Student: The target is Protein YIM1 from Saccharomyces cerevisiae.

Target sequence: MSDEIVTNKSVTYVNNTTPVTITSSELDLRSCYQDDEVVIEVHAAALNPIDFITHQLCNSYIFGKYPKTYSRDYSGVIIKAGKDVDNRWKVGDKVNGMYSHIYGERGTLTHYLILNPAKDIPITHMVEVPKDENDPYDDFVYAAAWPLTFGTAFSTLYDFKKDWTSDSKVLVIGASTSVSYAFVHIAKNYFNIGTVVGICSKNSIERNKKLGYDYLVPYDEGSIVENVKKLKQIVLENDKFDMIFDSVGNHDFFPVIDQFLKPKAKNSFYVTIAGNNKANYKNISWRDFVSLSSILKAINPFKKYNWRFGHPYPPNNFIEVGNEMIKKGTYKPPIDSVYEFDQYKEAIDRLMSNRAKGKVVVKMK

Starting minibinder sequence: MDYEIEDLLFIIMILIQALAEDIAKANKKALKDGKITPEEAEKIKEKVQKVLSAMYDAVYDMYVKVRRNG

The two are predicted to dock like this:
């Protein structure tokens, strides 16, 4: 049993004045977990822009000396289970989920993750991903890639209790983002929304057509607002949208929102996941994500439309919906690249380039 | 949907962090303008960190308990 003492390596930072680095510690796998916890041997963790952003926002005037582990998405194998853990979680089970702590010591870019599967949700049993002959990635890579982005997209469609039908119309601002990739699949294949219009670059139109968008409108040919207005006239009988989903922080529709979004009484809404600013990784501030103007939009009782922030949190059951769609082949997370654990800096650089075509994944094994 | 205690605690954590940003900017400006020494700037940061970390930790602990028990 001497091989039950292992070295745990994690990618950590202390605050925004320290770089990410590898921290090593010893774990005794016989005793490092509580009676209600499991030990997960992590096989893969996916990176998300929020991981970098939260590091840059981790202010040293609050956060002192304790390391914080990078990343939120994971896949792995349960290697220990406490005696009070529900029997559905067994040693040898392949699992994946989203471990979402704000500046917690624990995180997913690590070799061993300790969590309570009843409380540190969502966690699910991993499903096999349908693969073709050109698919170089194992199931752990895919399983780590989807929880945060899928959950974000699902929550924007689910949490407001809209009765979606084949007559429903949705506008997606930023059709090419990872969250929008999940969004269009959920909208078309889970909620059966009849019309999904995407805004993207001209060069992305052919790629995005394959994802299920009914119509695509370029942002780099004229005005986005005028291009969507023309589309409405030509193919939508000038009908307004039930939802506008903004994955990029675009503000162009606000001055004319009444021309595009159905009235508040129709349970229509504008959802953003990007806040007030386009992604700018050089000058990040908490005010970019919770600004006074965003708060005023959310609480203004005189506004003519419902405005919301989207985030991937309960009470919805997105993790099981994602498993169902993956099993059916109606959703498959796109993978941009896979890095080894010691290449974590290159992985973060790839994410930060804004050129990734899909998820950036780091393998621990 | 009515806001929940969990969402309120999350907003409070964000406001504490925004306050820390404002204090950090003010401290850096005072140092840059020569109104304080580097040693004084570090002492201010240490005193602020003690207060703000205690506030953040208290709110965070409540947030985790509400989330885990809800």
């Amino acid at each position: 049993m001497s091989d039950e003492i292992v070295t745990n390596k994690s990618v950590t930072y202390v605050n925004n004045t320290t770089p990410v680095t590898i921290t090593s510690s010893e774990l005794d796998l016989r005793s490092c977990y509580q009676d209600d916890e499991v030990v997960i041997e992590v096989h893969a963790a996916a990176l998300n822009p929020i991981d970098f952003i939260t590091h840059q926002l981790c202010n040293s005037y609050i956060f002192g000396k304790y390391p914080k582990t990078y990343s939120r998405d994971y896949s792995g194998v349960i290697i220990k289970a406490g005696k009070d853990v529900d029997n559905r979680w067994k040693v040898g089970d392949k699992v994946n989920g989203m471990y979402s702590h704000i500046y917690g010591e624990r995180g997913t870019l690590t070799h061993y993750l300790i969590l309570n599967p009843a409380k540190d949700i969502p966690i699910t049993h991993m499903v096999e991903v349908p693969k073709d002959e050109n698919d170089p990635y194992d199931d752990f890579v895919y399983a780590a890639a989807w929880p945060l982005t899928f959950g974000t997209a699902f929550s924007t469609l689910y949490d407001f209790k809209k009765d979606w039908t084949s007559d429903s119309k949705v506008l997606v601002i930023g059709a090419s983002t990872s969250v929008s990739y999940a969004f269009v699949h959920i909208a078309k294949n889970y909620f059966n929304i009849g019309t999904v219009v995407g805004i993207c670059s001209k060069n992305s139109i052919e790629r995005n057509k394959k994802l299920g968008y009914d119509y695509l409108v370029p942002y780099d040919e004229g005005s986005i607002v005028e291009n969507v207005k023309k589309l409405k006239q030509i193919v939508l009988e000038n009908d307004k949208f039930d939802m506008i989903f903004d994955s990029v922080g675009n503000h162009d529709f606000f001055p004319v929102i009444d021309q595009f979004l159905k009235p508040k009484a129709k349970n229509s809404f504008y959802v953003t996941i990007a806040g007030n600013n386009k992604a700018n990784y050089k000058n990040i501030s908490w005010r970019d994500f919770v600004s006074l103007s965003s708060i005023l939009k959310a609480i203004n009782p005189f506004k003519k439309y419902n405005w919301r922030f989207g985030h991937p949190y309960p009470p919805n059951n997105f993790i099981e919906v994602g498993n169902e769609m993956i099993k059916k082949g109606t959703y498959k997370p796109p993978i941009d690249s896979v890095y080894e654990f010691d290449q974590y800096k290159e992985a973060i650089d790839r994410l930060m380039s804004n050129r990734a075509k899909g998820k950036v994944v780091v393998k621990m094994k | 949907m009515d806001y929940e205690i969990e969402d309120l605690l999350f907003i409070i954590m964000i406001l504490i962090q925004a306050l820390a940003e404002d204090i950090a900017k003010a401290n850096k400006k005072a140092l840059k303008d020569g109104k304080i020494t580097p040693e004084e700037a570090e002492k201010i940061k240490e005193k602020v960190q003690k207060v703000l970390s205690a506030m953040y930790d208290a709110v965070y602990d409540m947030y985790v308990k509400v989330r885990r028990n809800g």

All structures and binding effects discussed here are predicted, not measured.

The first round changes binder K to N at position 45 and Y to V at position 63, both in helix 2. What happens?

Tutor: K45 lies against target S60 and Y61, hydrogen bonding to S60, while Y63 has no steady partner. The pair ranks far lower. N45 bonds to target Y61 but loses S60, and binder Q17 and E21 lose hydrogen bonds too. Asparagine may be too short, though the valine could also matter.

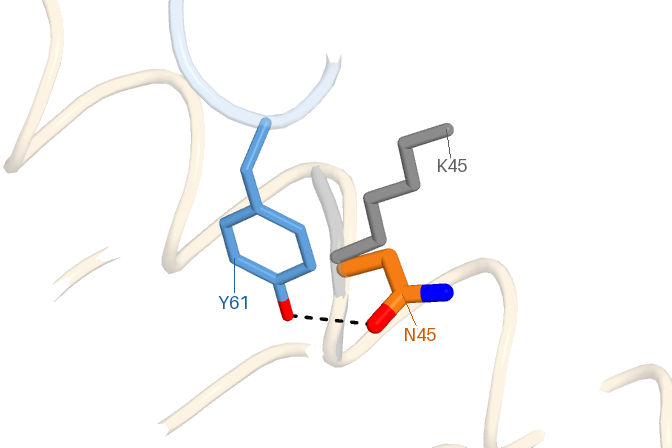
K to N at position 45 beside target Y61, with the old binder laid onto the new pose, the old side chain gray, the new orange and target residues blue. These views use one predicted model apiece and draw its polar contacts as dashes; only those that persist from model to model count as bonds in the text.

Student: What about M to F at position 13, in helix 1, and K to V at position 45?

Tutor: M13 has no stable contact, and K45 spans target S60 and Y61. The modelled interface deteriorates. F13 only grazes target W286, and V45 keeps Y61 alone, again suggesting that a short side chain cannot reach S60.

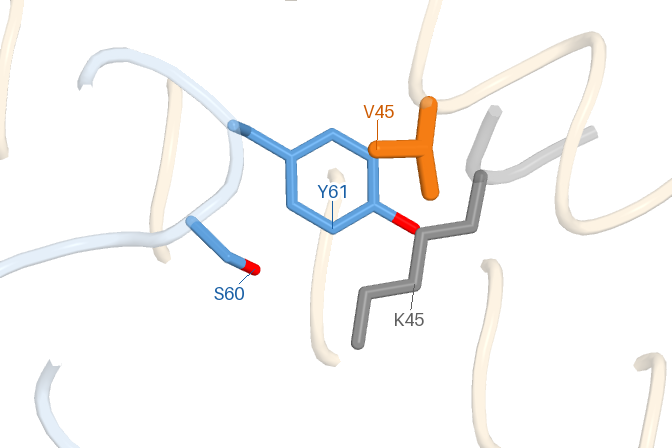
K to V at position 45, with target S60 and Y61.

Student: Next come N to F at position 27, in helix 1, and N to E at position 69, in helix 2.

Tutor: N27 hydrogen bonds to target Y61; N69 has no regular partner. This is predicted to be very damaging, and no reliable binding arrangement emerges. Phenylalanine cannot supply that bond, but without dependable contacts the cause remains open.

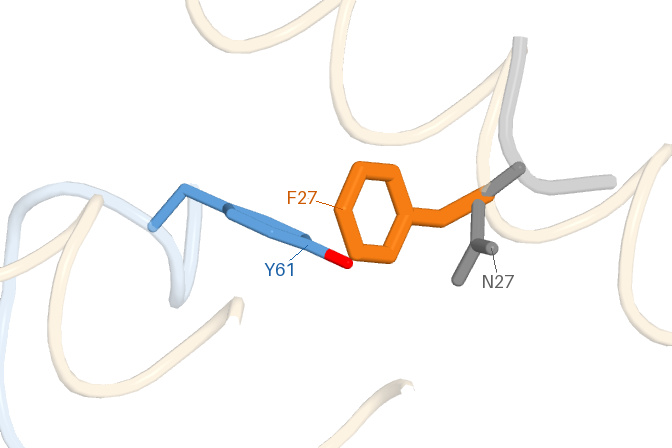
N to F at position 27, with target Y61.

Student: And A to I at position 18 with A to S at position 24, both in helix 1?

Tutor: A18 hardly reaches target W286 and R287, and A24 rests on target Y61. The design ranks higher and becomes the running best. I18 packs against both W286 and R287, while S24 stays on Y61. The larger hydrophobic side chain plausibly fills a gap, although its effect is not isolated.

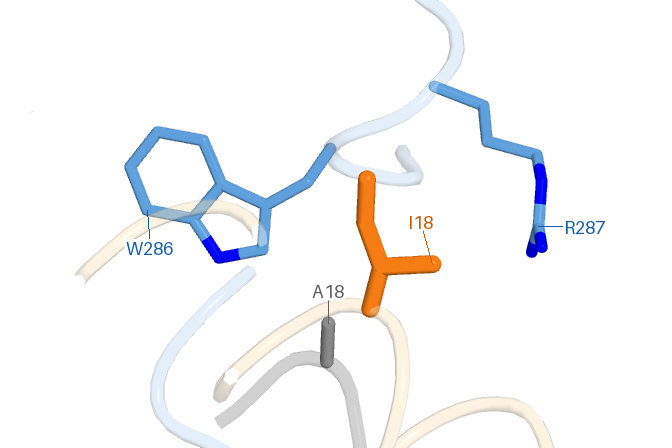
A to I at position 18, with target W286 and R287.

Student: Suppose helix 1 then takes D to N at position 7, L to A at position 8 and E to K at position 21.

Tutor: D7 forms a salt bridge with target R308, and L8 brushes target I299. E21 packs against target S285 and W286, hydrogen bonding to S285 and the W286 backbone. The combination ranks lower. N7 bonds instead to the target W307 backbone, and A8 remains marginal. K21 loses the glutamate's bonds, and binder Q17 loses its bond to W286. Lysine cannot accept hydrogen bonds as glutamate does, making it a likely contributor.

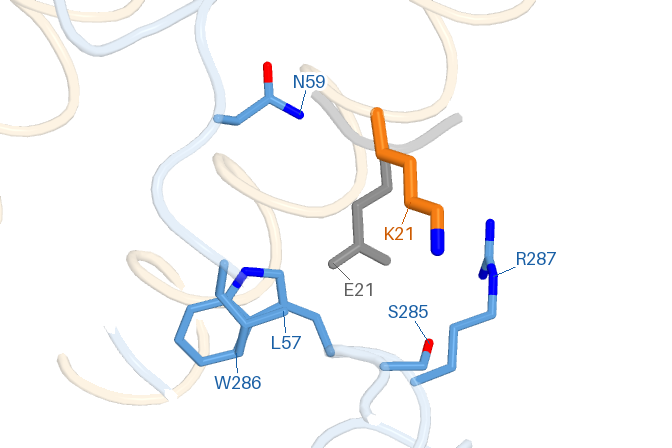
E to K at position 21, with target N59, S285, W286 and R287.

Student: How do N to D at position 27 and K to Y at position 45 fare?

Tutor: N27 touches and bonds to target Y61, and K45 covers target S60 and Y61. The modelled interface improves, so both mutations enter the running best. D27 preserves the Y61 bond. Y45 bonds to the S60 backbone and packs against S60, Y61 and target K65. Binder A20 and S24 also gain bonds to target N59. Unlike asparagine or valine, tyrosine seems long enough to span this loop, though credit belongs to the pair.

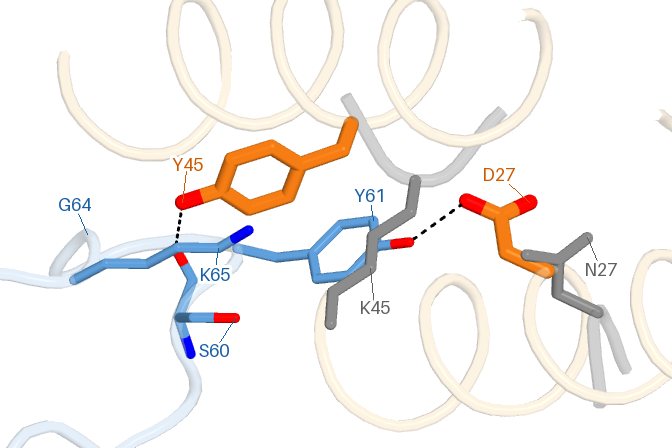
K to Y at position 45 and N to D at position 27, with target S60, Y61, G64 and K65.

Student: What follows from Q to H at position 49 and V to E at position 64, in helix 2?

Tutor: Q49 lies on target Y61 and bonds to the target I62 backbone; V64 has no consistent contact. The pair is predicted to be tolerated, ranking about level, and is not kept. H49 bonds to the target backbone at S60, Y61 and I62, while E64 finds no partner. Binder R67 loses a salt bridge to target D159, perhaps offsetting any gain.

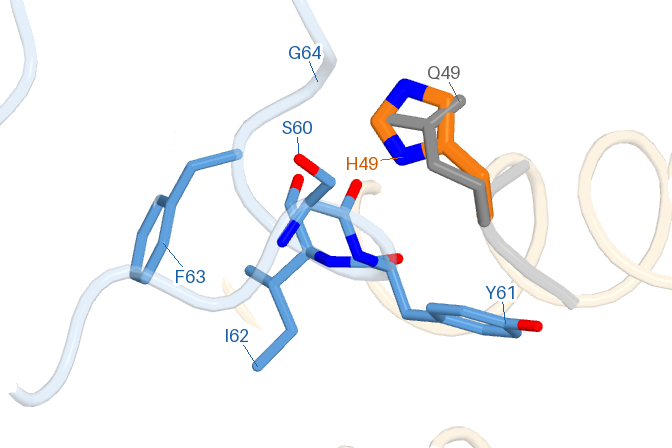
Q to H at position 49, with target S60, Y61, I62, F63 and G64.

Student: Consider A to M at position 20, in helix 1, and Y to F at position 56, in helix 2.

Tutor: A20 nestles against target N59 and I62, its backbone bonding to N59. Y56 rests on target I62 and F63. The ranking falls sharply, and the binder has no trustworthy placement. Methionine may crowd a tight spot, or the tyrosine hydroxyl may matter; there are no contacts to decide between these.

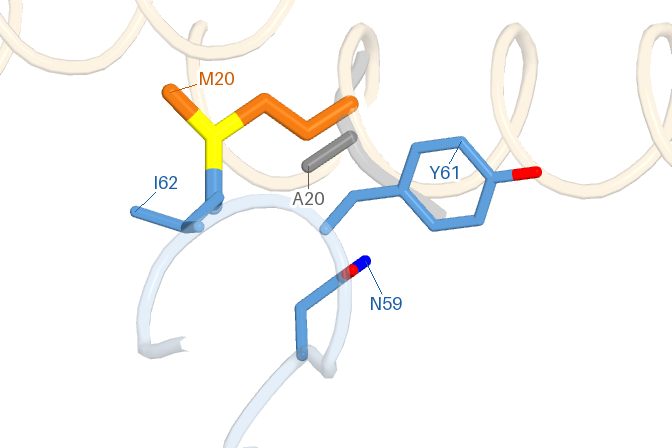
A to M at position 20, with target N59, Y61 and I62.

Student: And S to D at position 53, also in helix 2, with Y to I at position 56?

Tutor: S53 only skims target Y61 and I62, while Y56 covers I62 and F63. The modelled interface deteriorates badly. D53 remains peripheral, I56 trades F63 for target Y103, and binder A20 loses N59. Losing the ring could hurt, as could a charge beside hydrophobic I62.

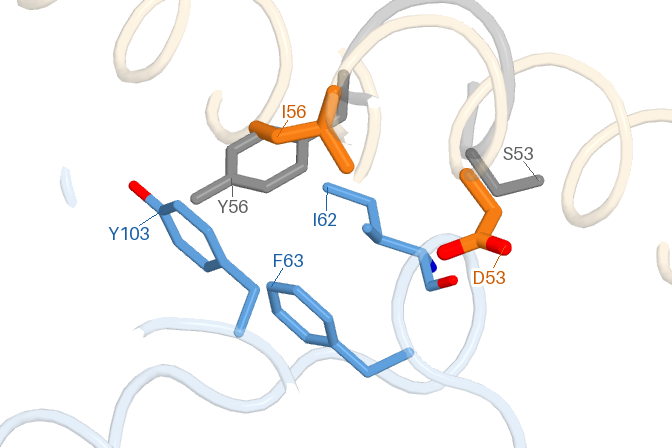
Y to I at position 56 and S to D at position 53, with target I62, F63 and Y103.

Student: What if D to Q at position 7 accompanies S to D at position 53?

Tutor: D7 has its salt bridge to target R308 and a hydrogen bond to target H311; S53 sits at the interface's edge. This ranks far lower. Q7 gives up those bonds for the target backbone at A298 and W307, and D53 just grazes I62. Aspartate 53 is common to both recent setbacks, so it is suspect, though its sparse contacts explain little.

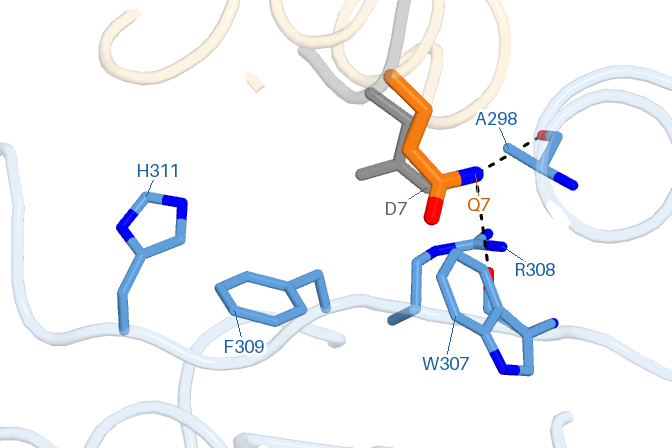
D to Q at position 7, with target A298, W307, R308, F309 and H311.

Student: Now take L to I at position 8 and F to Y at position 10, in helix 1.

Tutor: L8 lightly touches target I299, and F10 lies against target F309 and H311. The ranking is essentially unchanged, and the running best stands. Both replacements keep the same contacts, as might be expected from such similar side chains.

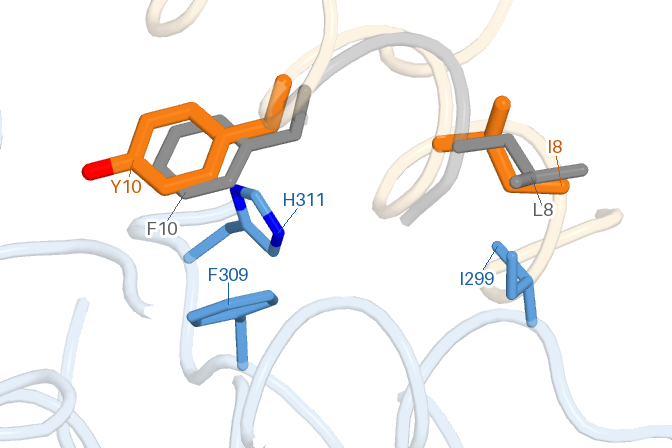
F to Y at position 10 and L to I at position 8, with target I299, F309 and H311.

Student: What about D to N at position 7, Q to H at position 49 and G to F at position 70, the binder's tail?

Tutor: D7 engages target R308 and H311, Q49 holds target Y61 and I62, and G70 scarcely meets target K161. Together they are predicted to be advantageous, and all are carried forward. N7 bonds to the A298 and W307 backbone, H49 to the Y61 and I62 backbone, and F70 stays marginal. Binder E4 gains a salt bridge to target K264 and packing against target I299 and P301. These contacts may outweigh the lost R308 bridge, but N7 and H49 both appeared earlier without a gain, so neither earns sole credit.

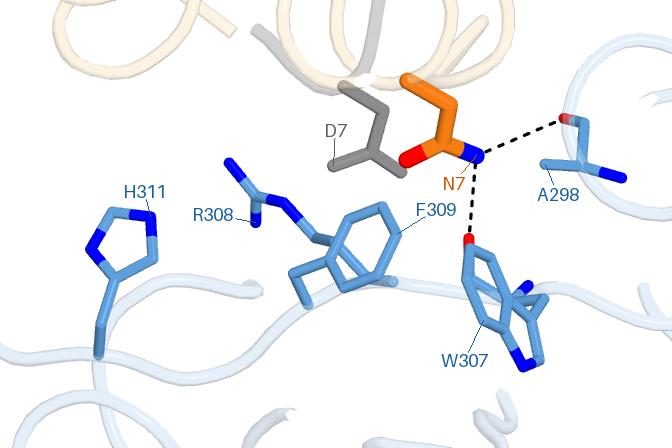
D to N at position 7, with target A298, W307, R308, F309 and H311.

Student: How about Q to L at position 17 and E to L at position 21, in helix 1?

Tutor: Q17 touches target I62, F63 and W286, bonding to W286, and E21 bonds to target S285 and the W286 backbone. The prediction is severely damaging. L17 retains the packing and L21 touches only W286, but neither side chain can hydrogen bond. As with lysine at 21, losing these polar links probably costs the design.

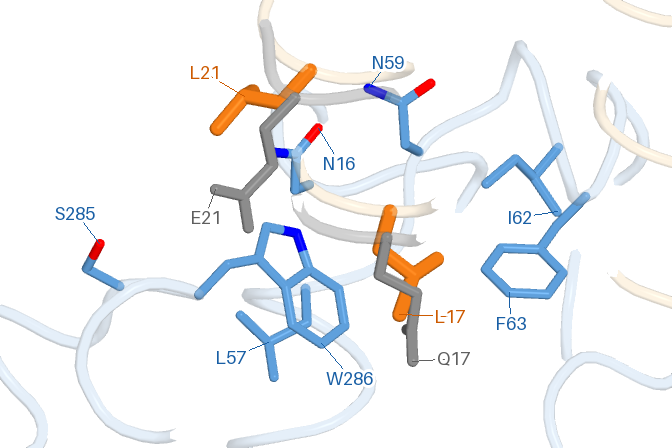
Q to L at position 17 and E to L at position 21, with target N59, I62, F63, S285 and W286.

Student: And A to T at position 20, I to V at position 23 and Y to R at position 56?

Tutor: In helix 1, A20 fits against target N59 and I62, and I23 against target Y61; across in helix 2, Y56 covers I62 and F63. The design ranks much lower and is dropped. The binder shifts: T20 lacks the N59 bond, V23 loses Y61, and R56 takes up a bond to the I62 backbone while H49 loses its own. Crowding at 20 would fit the methionine result too, but both came with changes at 56.

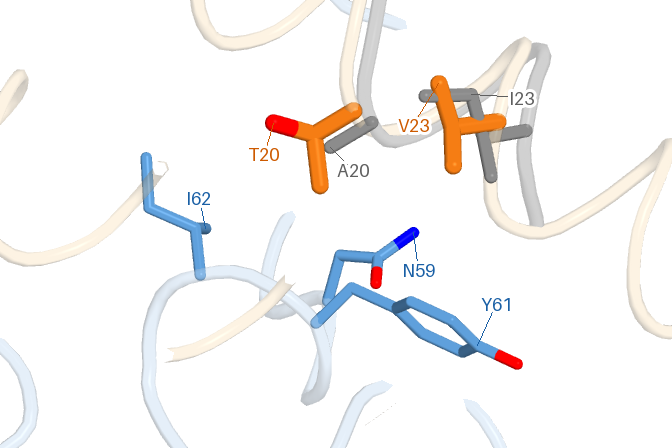
A to T at position 20 and I to V at position 23, with target N59, Y61 and I62.

Student: Which design is best overall?

Tutor: The one from round twelve, which ranks far above the start and has a confidently predicted interface. It carries N7, I18, S24, D27, Y45, H49 and F70.

Final sequence: MDYEIENLLFIIMILIQILAEDISKADKKALKDGKITPEEAEKIYEKVHKVLSAMYDAVYDMYVKVRRNF

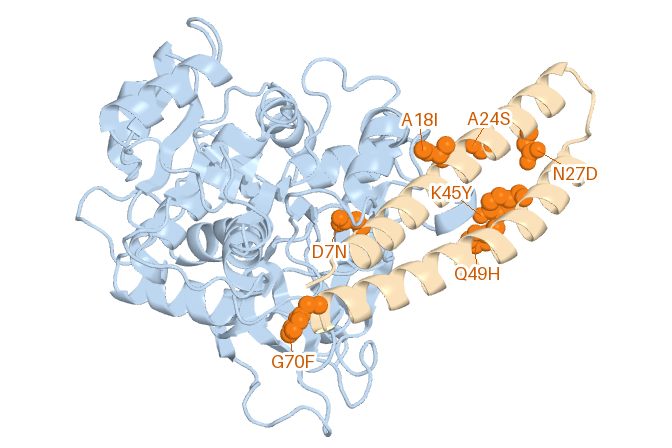
The final complex, with the target pale blue, the binder pale orange and side chains that differ from the start as orange spheres.

Student: So what does this target want from a binder?

Tutor: Around target N59 to K65, the predictions favor a small residue at binder position 20, a compact hydrogen bonder at 27, tyrosine at 45 and 56, and histidine or glutamine at 49. Around target S285 to R287, they favor hydrophobic packing from I14 and I18 alongside polar Q17 and E21, with D22 pairing with R287. Near target A298 to F309, the best model uses E4 for salt bridges, N7 for backbone bonds and an aromatic ring at 10.

They disfavor short side chains at 45, bulk at 20, phenylalanine at 27, aspartate at 53, replacing Y56, and removing the hydrogen bonds at 17 and 21. Every mutation came with others, so each preference is an inference.